The target is uL22c, a protein of the large ribosomal subunit in seed plant chloroplasts. Its site is mostly helical, running from Glu38 to Glu73 and mixing acidic side chains with nonpolar and aromatic ones.

Target sequence: MVTKNSTRTEVKALAQNIHMSPFKARRVIDQIRGRSYEETLMILELMPYRAAFTILKLVYSAAANANNLGLNEAESFISKAEVNGGTVLKRLRPRARGRSYRIKRPTCHITIVLKDKSKNL

Starting nanobody: DVQLQESGGGLVQAGGSLRLSCAASGSLFSFFSTGWWRQAPGKEREFVARITLNGRITLADSVKGRFTISIDSAENTLALQMNRLKPEDTAVYYCFARGPKVYWGQGTQVTVSS

A model of the two together, with the target as the first chain:
């Protein structure tokens, strides 16, 4: 509450180390980037995919934080939506016949920013 | 799995009212959102109303001021009060709930005659 007079117009939510390929996450993220909060909910509510549920939870968390800070989530939009790859580095080891295998467990980090449209310049 | 069942649909004259209900086999408060979508013949399903876990209510512009969404916690039912109905409101109305999965009811027909 001490920062009530701040010029805060946006709220960030970050989900780290999500056990999901960045490619799958980006397919959902690309559908919501730049859309209003209401449109984003409508899109994600219809998507039965695991990535959509994960991203919906993140969007909801951002919206709840925005509401607690006095921002109008109903008048907000997805101003930033990013997926960054996060991989567990696996050592390349020589195997029989000189081949090596990489065992990849894809992970990603998802960033969502909600911005209040009423404060857009 | 969660079961959703709508009731309260029917035929009504323009200007009239209907109240739709959606009963859920699990607690409605366990979902991130619950609400209503509708589908008119030959059209894609369209959003009507939602209530989220934090109590935020959203209504489609076409129904603002006419429709009210609520949850009856004692009966664990989601309600849609529809007033000043128009022929354009004619559709099958679906209850939905969004948790880890998307849950839909079977739909209930609402027909508004002129």
């Amino acid at each position: 509450m001490v920062t009530k007079n701040s010029t805060r117009t946006e709220v960030k939510a970050l989900a780290q180390n999500i056990h999901m390929s960045p490619f799958k996450a980006r397919r959902v993220i690309d559908q919501i980037r730049g859309r209003s909060y209401e449109e984003t909910l409508m899109i994600l509510e219809l998507m039965p995919y695991r990535a959509a549920f994960t991203i919906l939870k993140l969007v909801y968390s951002a919206a709840a934080n925005a509401n607690n800070l006095g921002l109008n989530e109903a008048e907000s939009f997805i101003s930033k939506a990013e997926v960054n790859g996060g991989t567990v580095l696996k050592r390349l080891r020589p195997r029989a016949r000189g081949r090596s295998y990489r065992i990849k467990r894809p992970t990603c980090h998802i960033t969502i920013v909600l911005k209040d449209k009423s404060k857009n310049l | 799995d969660v079961q959703l069942q709508e009731s309260g649909g029917g035929l009504v004259q323009a200007g009239g009212s209907l109240r739709l209900s959606c009963a859920a086999s699990g607690s409605l408060f366990s979902f991130f959102s619950t609400g209503w979508w509708r589908q008119a013949p030959g059209k894609e399903r369209e959003f009507v109303a939602r209530i989220t876990l934090n109590g935020r209510i959203t209504l489609a512009d076409s129904v603002k001021g006419r429709f009210t969404i609520s949850i009856d916690s004692a009966e664990n039912t989601l309600a849609l009060q529809m007033n000043r109905l128009k022929p354009e409101d004619t559709a099958v109305y679906y209850c939905f709930a969004r948790g880890p999965k998307v849950y839909w009811g079977q739909g209930t027909q609402v027909t508004v005659s002129s």

All structures and binding changes here come from computation, with no confirming measurement. Each candidate mutates the nanobody's best design so far, the template, and is compared with it. Numbering is sequential along each chain, not an antibody scheme.

## Candidate 1

What does Asn54Ile/Gly99Asp do in CDR2 and CDR3?

Prediction: Predicted affinity decreases sharply. The template's Asn54 lies against target Tyr60 with a backbone hydrogen bond, while Gly99 grazes target Phe53. The candidate has no reliable pose, so neither mutation can be singled out.

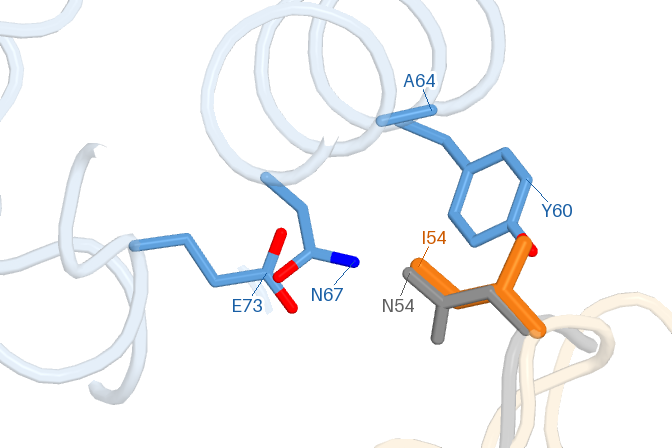
Asn54Ile overlaid on the template's pose near target Tyr60, with the old side chain gray, the new orange and target residues blue. Here and below, any dashes link polar atoms that lie close in one sampled model; only those that persist from model to model count as bonds in the text.

## Candidate 2

How do two CDR3 aromatics, Pro100Phe/Val102Phe, fare?

Prediction: They are expected to hurt. Pro100 rests on target Phe53, and Val102 skims target residues 45 to 48. The rings may be too bulky, though the modelled placement is too uncertain to tell.

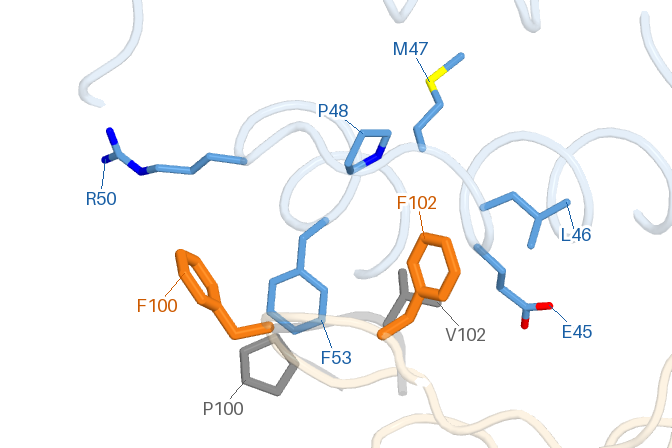
Pro100Phe/Val102Phe near target Leu46, Pro48 and Phe53.

## Candidate 3

What follows from Arg56Glu/Arg98Lys, in CDR2 and CDR3?

Prediction: The calculation strongly disfavors it. Arg56 forms a salt bridge with target Glu73. Arg98 lies across target Glu45, Phe53 and Leu56 and hydrogen bonds to the target's Met47 backbone. No dependable pose emerges; lysine keeps the charge but may lack arginine's hydrogen-bonding reach.

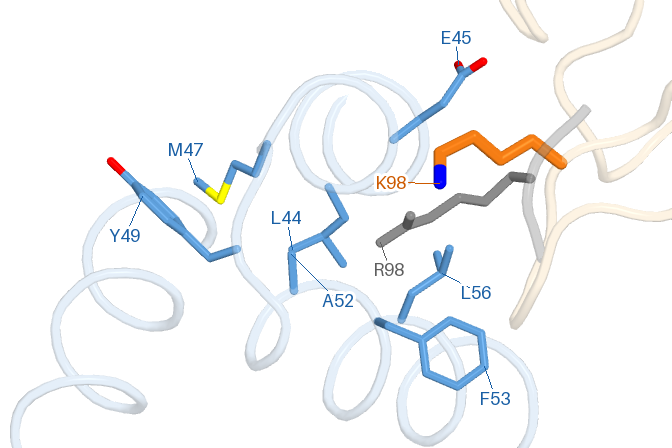
Arg98Lys near target Glu45, Met47 and Phe53.

## Candidate 4

What about Ser33Lys/Leu53Ile, in CDR1 and CDR2?

Prediction: It is expected to hurt badly. Ser33 hydrogen bonds to target Glu45, and Leu53 only brushes target Tyr60. Lysine complements glutamate in charge yet might not fit, a guess without a credible pose.

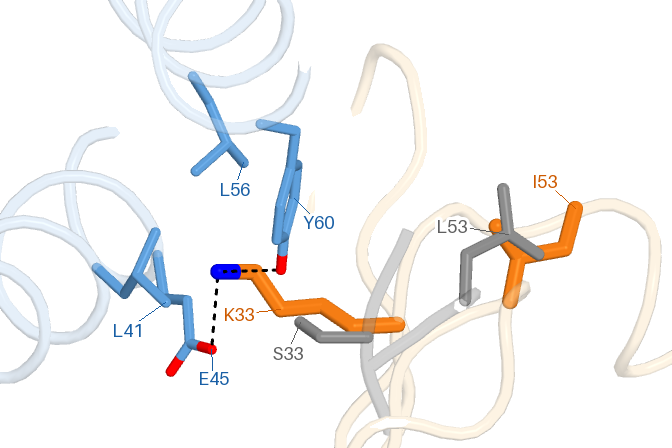
Ser33Lys/Leu53Ile near target Glu45 and Tyr60.

## Candidate 5

How does Arg56Leu/Arg98Leu compare?

Prediction: There is a large decrease in predicted affinity. The complex cannot be placed reliably, but leucine side chains can supply neither the salt bridge to target Glu73 nor the hydrogen bond to the target's Met47 backbone.

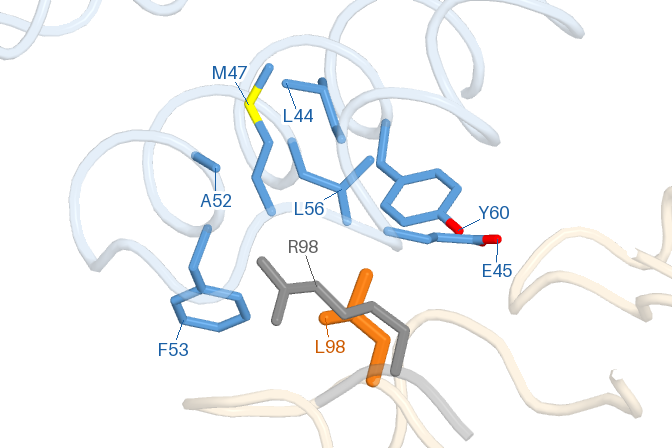
Arg98Leu near target Met47, Phe53 and Leu56.

## Candidate 6

What happens with Thr52Phe/Pro100Glu, in CDR2 and CDR3?

Prediction: Predicted affinity increases greatly, and this becomes the template. Thr52 hardly reaches target Tyr60, whereas Phe52 packs against both it and target Leu41. Glu100 keeps proline's contact with target Phe53. The added nonpolar packing plausibly outweighs Asn54's lost backbone hydrogen bond, although neither mutation is tested alone.

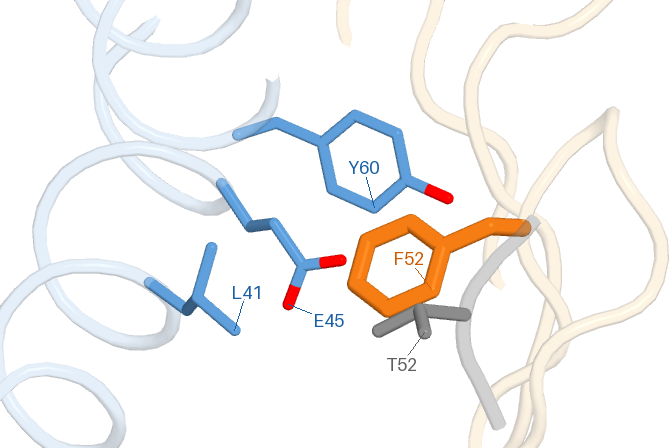
Thr52Phe with target Leu41, Glu45 and Tyr60.

## Candidate 7

What is the effect of Arg50Tyr/Phe96His, in CDR2 and CDR3?

Prediction: It is heavily disfavored by the calculation. Tyr50 trades arginine's salt bridge with target Glu45 for a hydrogen bond and loses contact with target Leu41. His96 still touches that glutamate and bonds to its backbone, while Arg98 gains a bond to the target's Tyr49 backbone. These additions apparently cannot replace the charge pair.

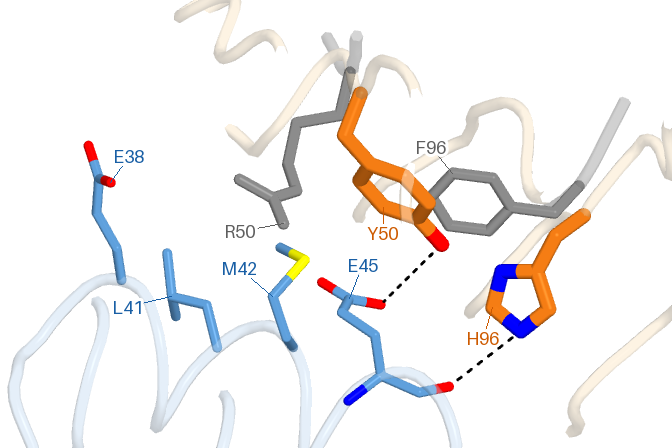
Arg50Tyr/Phe96His near target Leu41 and Glu45.

## Candidate 8

Where does Ser33Thr/Arg50Gly lead?

Prediction: It is expected to hurt considerably. Both original residues engage target Glu45. With no trustworthy pose, the likelier cause is glycine's removal of the salt bridge and packing, since threonine retains a hydroxyl.

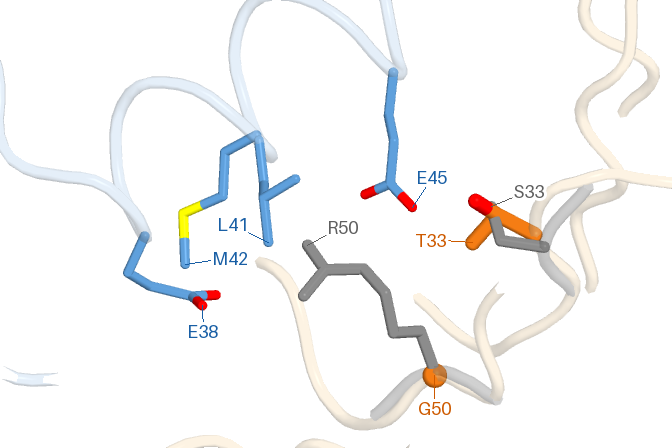
Ser33Thr/Arg50Gly overlaid on the template's pose near target Leu41 and Glu45.

## Candidate 9

How does Asn54Asp/Gly99Asn change things?

Prediction: The pair is expected to help and is carried forward. Asp54 keeps a hydrogen bond to target Tyr60 and adds packing, while Asn99, like glycine, scarcely meets target Phe53. Carboxylates accept hydrogen bonds well, which may explain the gain, though the mutations are not separated.

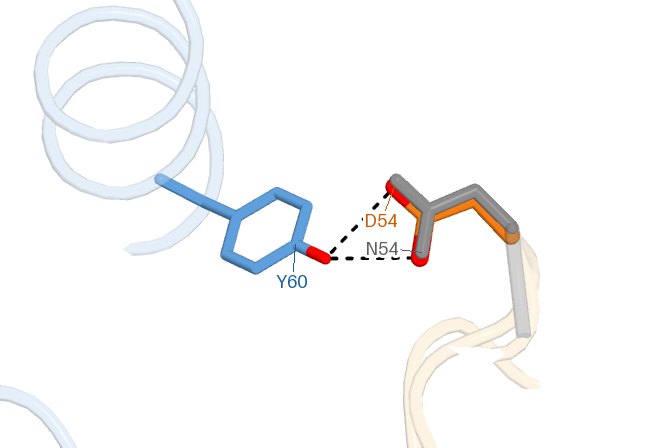
Asn54Asp beside target Tyr60.

## Candidate 10

What does Arg50Glu/Asp54Val do in CDR2?

Prediction: Predicted affinity decreases steeply. No convincing pose remains. Glu50 would put a negative charge near target Glu45, and valine's side chain cannot hydrogen bond to target Tyr60, so either could be responsible.

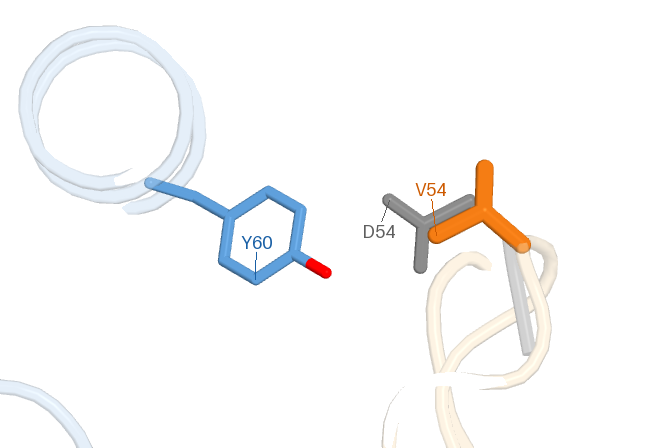
Asp54Val overlaid on the template's pose beside target Tyr60.

## Candidate 11

How does Ser33Val/Leu53Tyr fare?

Prediction: The calculation favors it, making it the template. Tyr53 packs against target Tyr60, where leucine has no lasting contact. Val33 gives up serine's hydrogen bond to target Glu45, while Arg98 gains bonds to the target backbone at Leu44 and Glu45. Either gain could offset that loss.

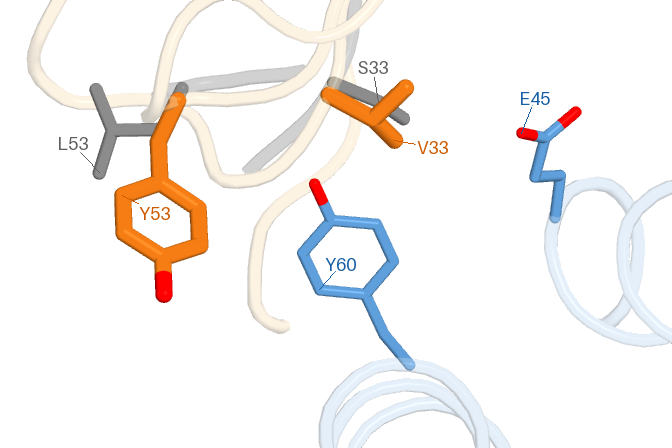
Ser33Val/Leu53Tyr with target Glu45 and Tyr60.

## Candidate 12

What comes of Leu28Ile/Arg56Lys, in CDR1 and CDR2?

Prediction: Predicted affinity is about the same, so the template stays. Neither residue at 28 contacts the target steadily. Lys56 keeps the salt bridge to target Glu73 but drops arginine's contacts with target Tyr60 and Ala64, suggesting that these contribute little.

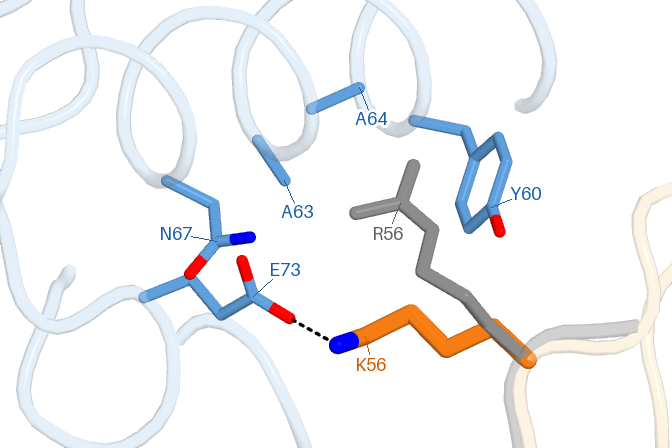
Arg56Lys near target Tyr60, Ala64 and Glu73.

## Candidate 13

What about Phe52Tyr/Phe96His?

Prediction: The calculation is roughly indifferent, and neither is kept. Tyr52 holds target Tyr60 and hydrogen bonds to target Glu45, which also gains a backbone bond from His96 and packing from Val33. However, residues 50 and 52 lose their packing on target Leu41, so the changes may cancel. Tolerance of His96 here points to Arg50Tyr as candidate 7's problem.

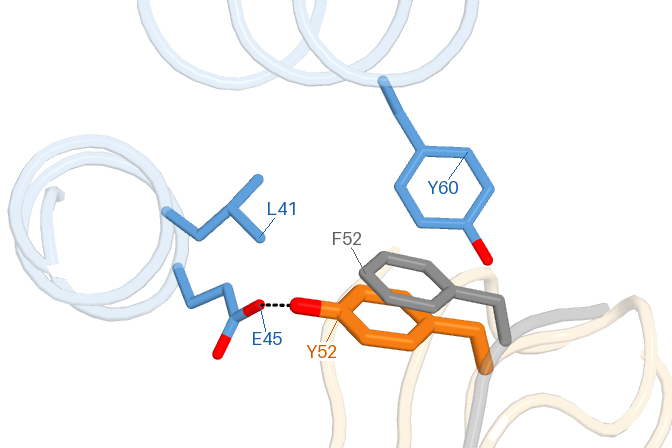
Phe52Tyr with target Leu41, Glu45 and Tyr60.

## Candidate 14

How does Thr58Ser/Asn99Leu, in CDR2 and CDR3, compare?

Prediction: It is expected to make little difference, leaving the template unchanged. Ser58, like threonine, only grazes target Glu38. Leu99 packs on target Phe53 more than asparagine does, and the contacts do not explain why this brings no gain.

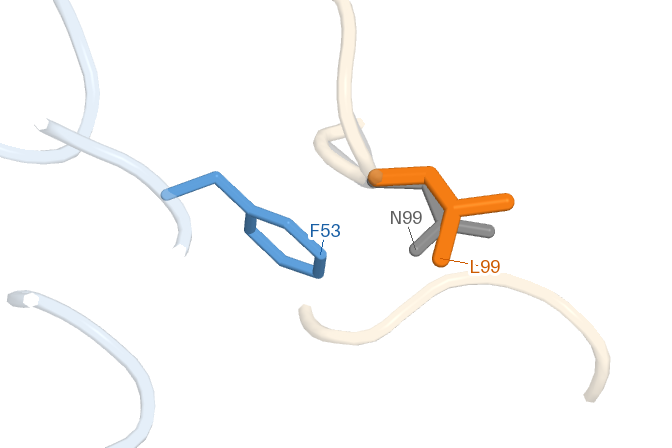
Asn99Leu beside target Phe53.

## Candidate 15

What follows from Asp54Ser/Arg98Leu?

Prediction: It is strongly disfavored by the calculation. Ser54 still hydrogen bonds to target Tyr60 but loses its packing. Leu98 lies against target Glu45, Phe53 and Leu56, yet forfeits arginine's bonds to the target backbone at Leu44, Glu45, Met47 and Tyr49. That network is probably the greater loss.

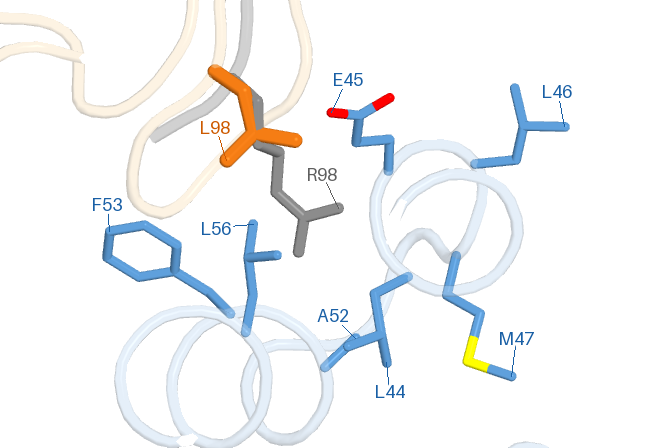
Arg98Leu near target Leu44, Glu45, Met47 and Phe53.

## Candidate 16

What does Tyr53Asp/Arg56Asn do in CDR2?

Prediction: Predicted affinity holds about level, and the template is retained. Asp53 loses tyrosine's packing on target Tyr60. Asn56 hydrogen bonds to that residue but gives up arginine's packing and its salt bridge to target Glu73. These contacts seem dispensable here, which implicates position 98 in candidates 3 and 5.

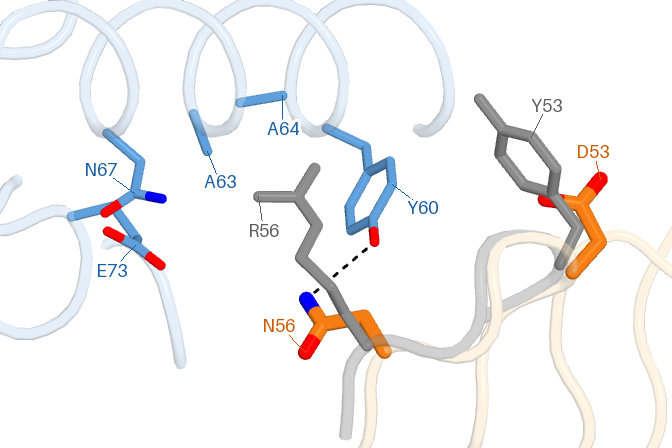
Tyr53Asp/Arg56Asn near target Tyr60, Ala64 and Glu73.

## What the target wants

The best design is candidate 11, carrying Ser33Val/Thr52Phe/Leu53Tyr/Asn54Asp/Gly99Asn/Pro100Glu. The calculation greatly favors it over the start and models its interface with confidence.

Final nanobody: DVQLQESGGGLVQAGGSLRLSCAASGSLFSFFVTGWWRQAPGKEREFVARIFYDGRITLADSVKGRFTISIDSAENTLALQMNRLKPEDTAVYYCFARNEKVYWGQGTQVTVSS

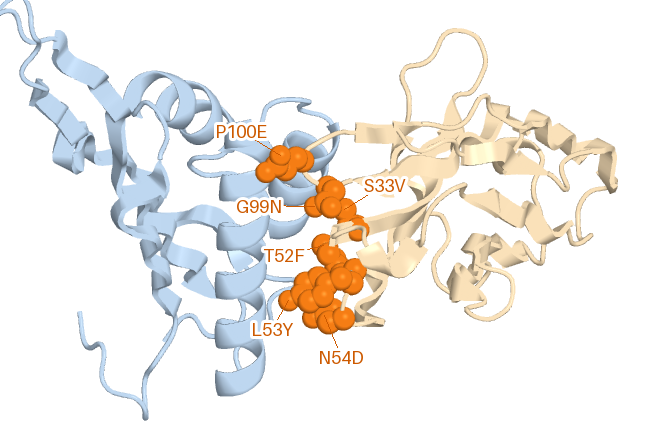
The final complex, with the target pale blue, the nanobody pale orange and side chains that differ from the start as orange spheres.

The predictions favor two arginines: Arg50, forming salt bridges with target Glu38 and Glu45, and Arg98, hydrogen bonding to the target backbone. Every candidate replacing either fares far worse, though always alongside another mutation. They also favor an aromatic residue at 52 and a small polar one at 54, preferably aspartate, against target Tyr60.

Untested but present in the modelled interface are Phe32, against target Phe53, Leu56, Lys57 and Tyr60, and the framework's Trp37, Phe47 and Trp104, which together cover target Met42 and Leu46.

Positions 28, 53, 56, 58, 96 and 99 appear tolerant of some substitution. Besides keeping both arginines, the predictions more tentatively favor avoiding lysine at 33, branched nonpolar residues at 54, and paired phenylalanines at 100 and 102.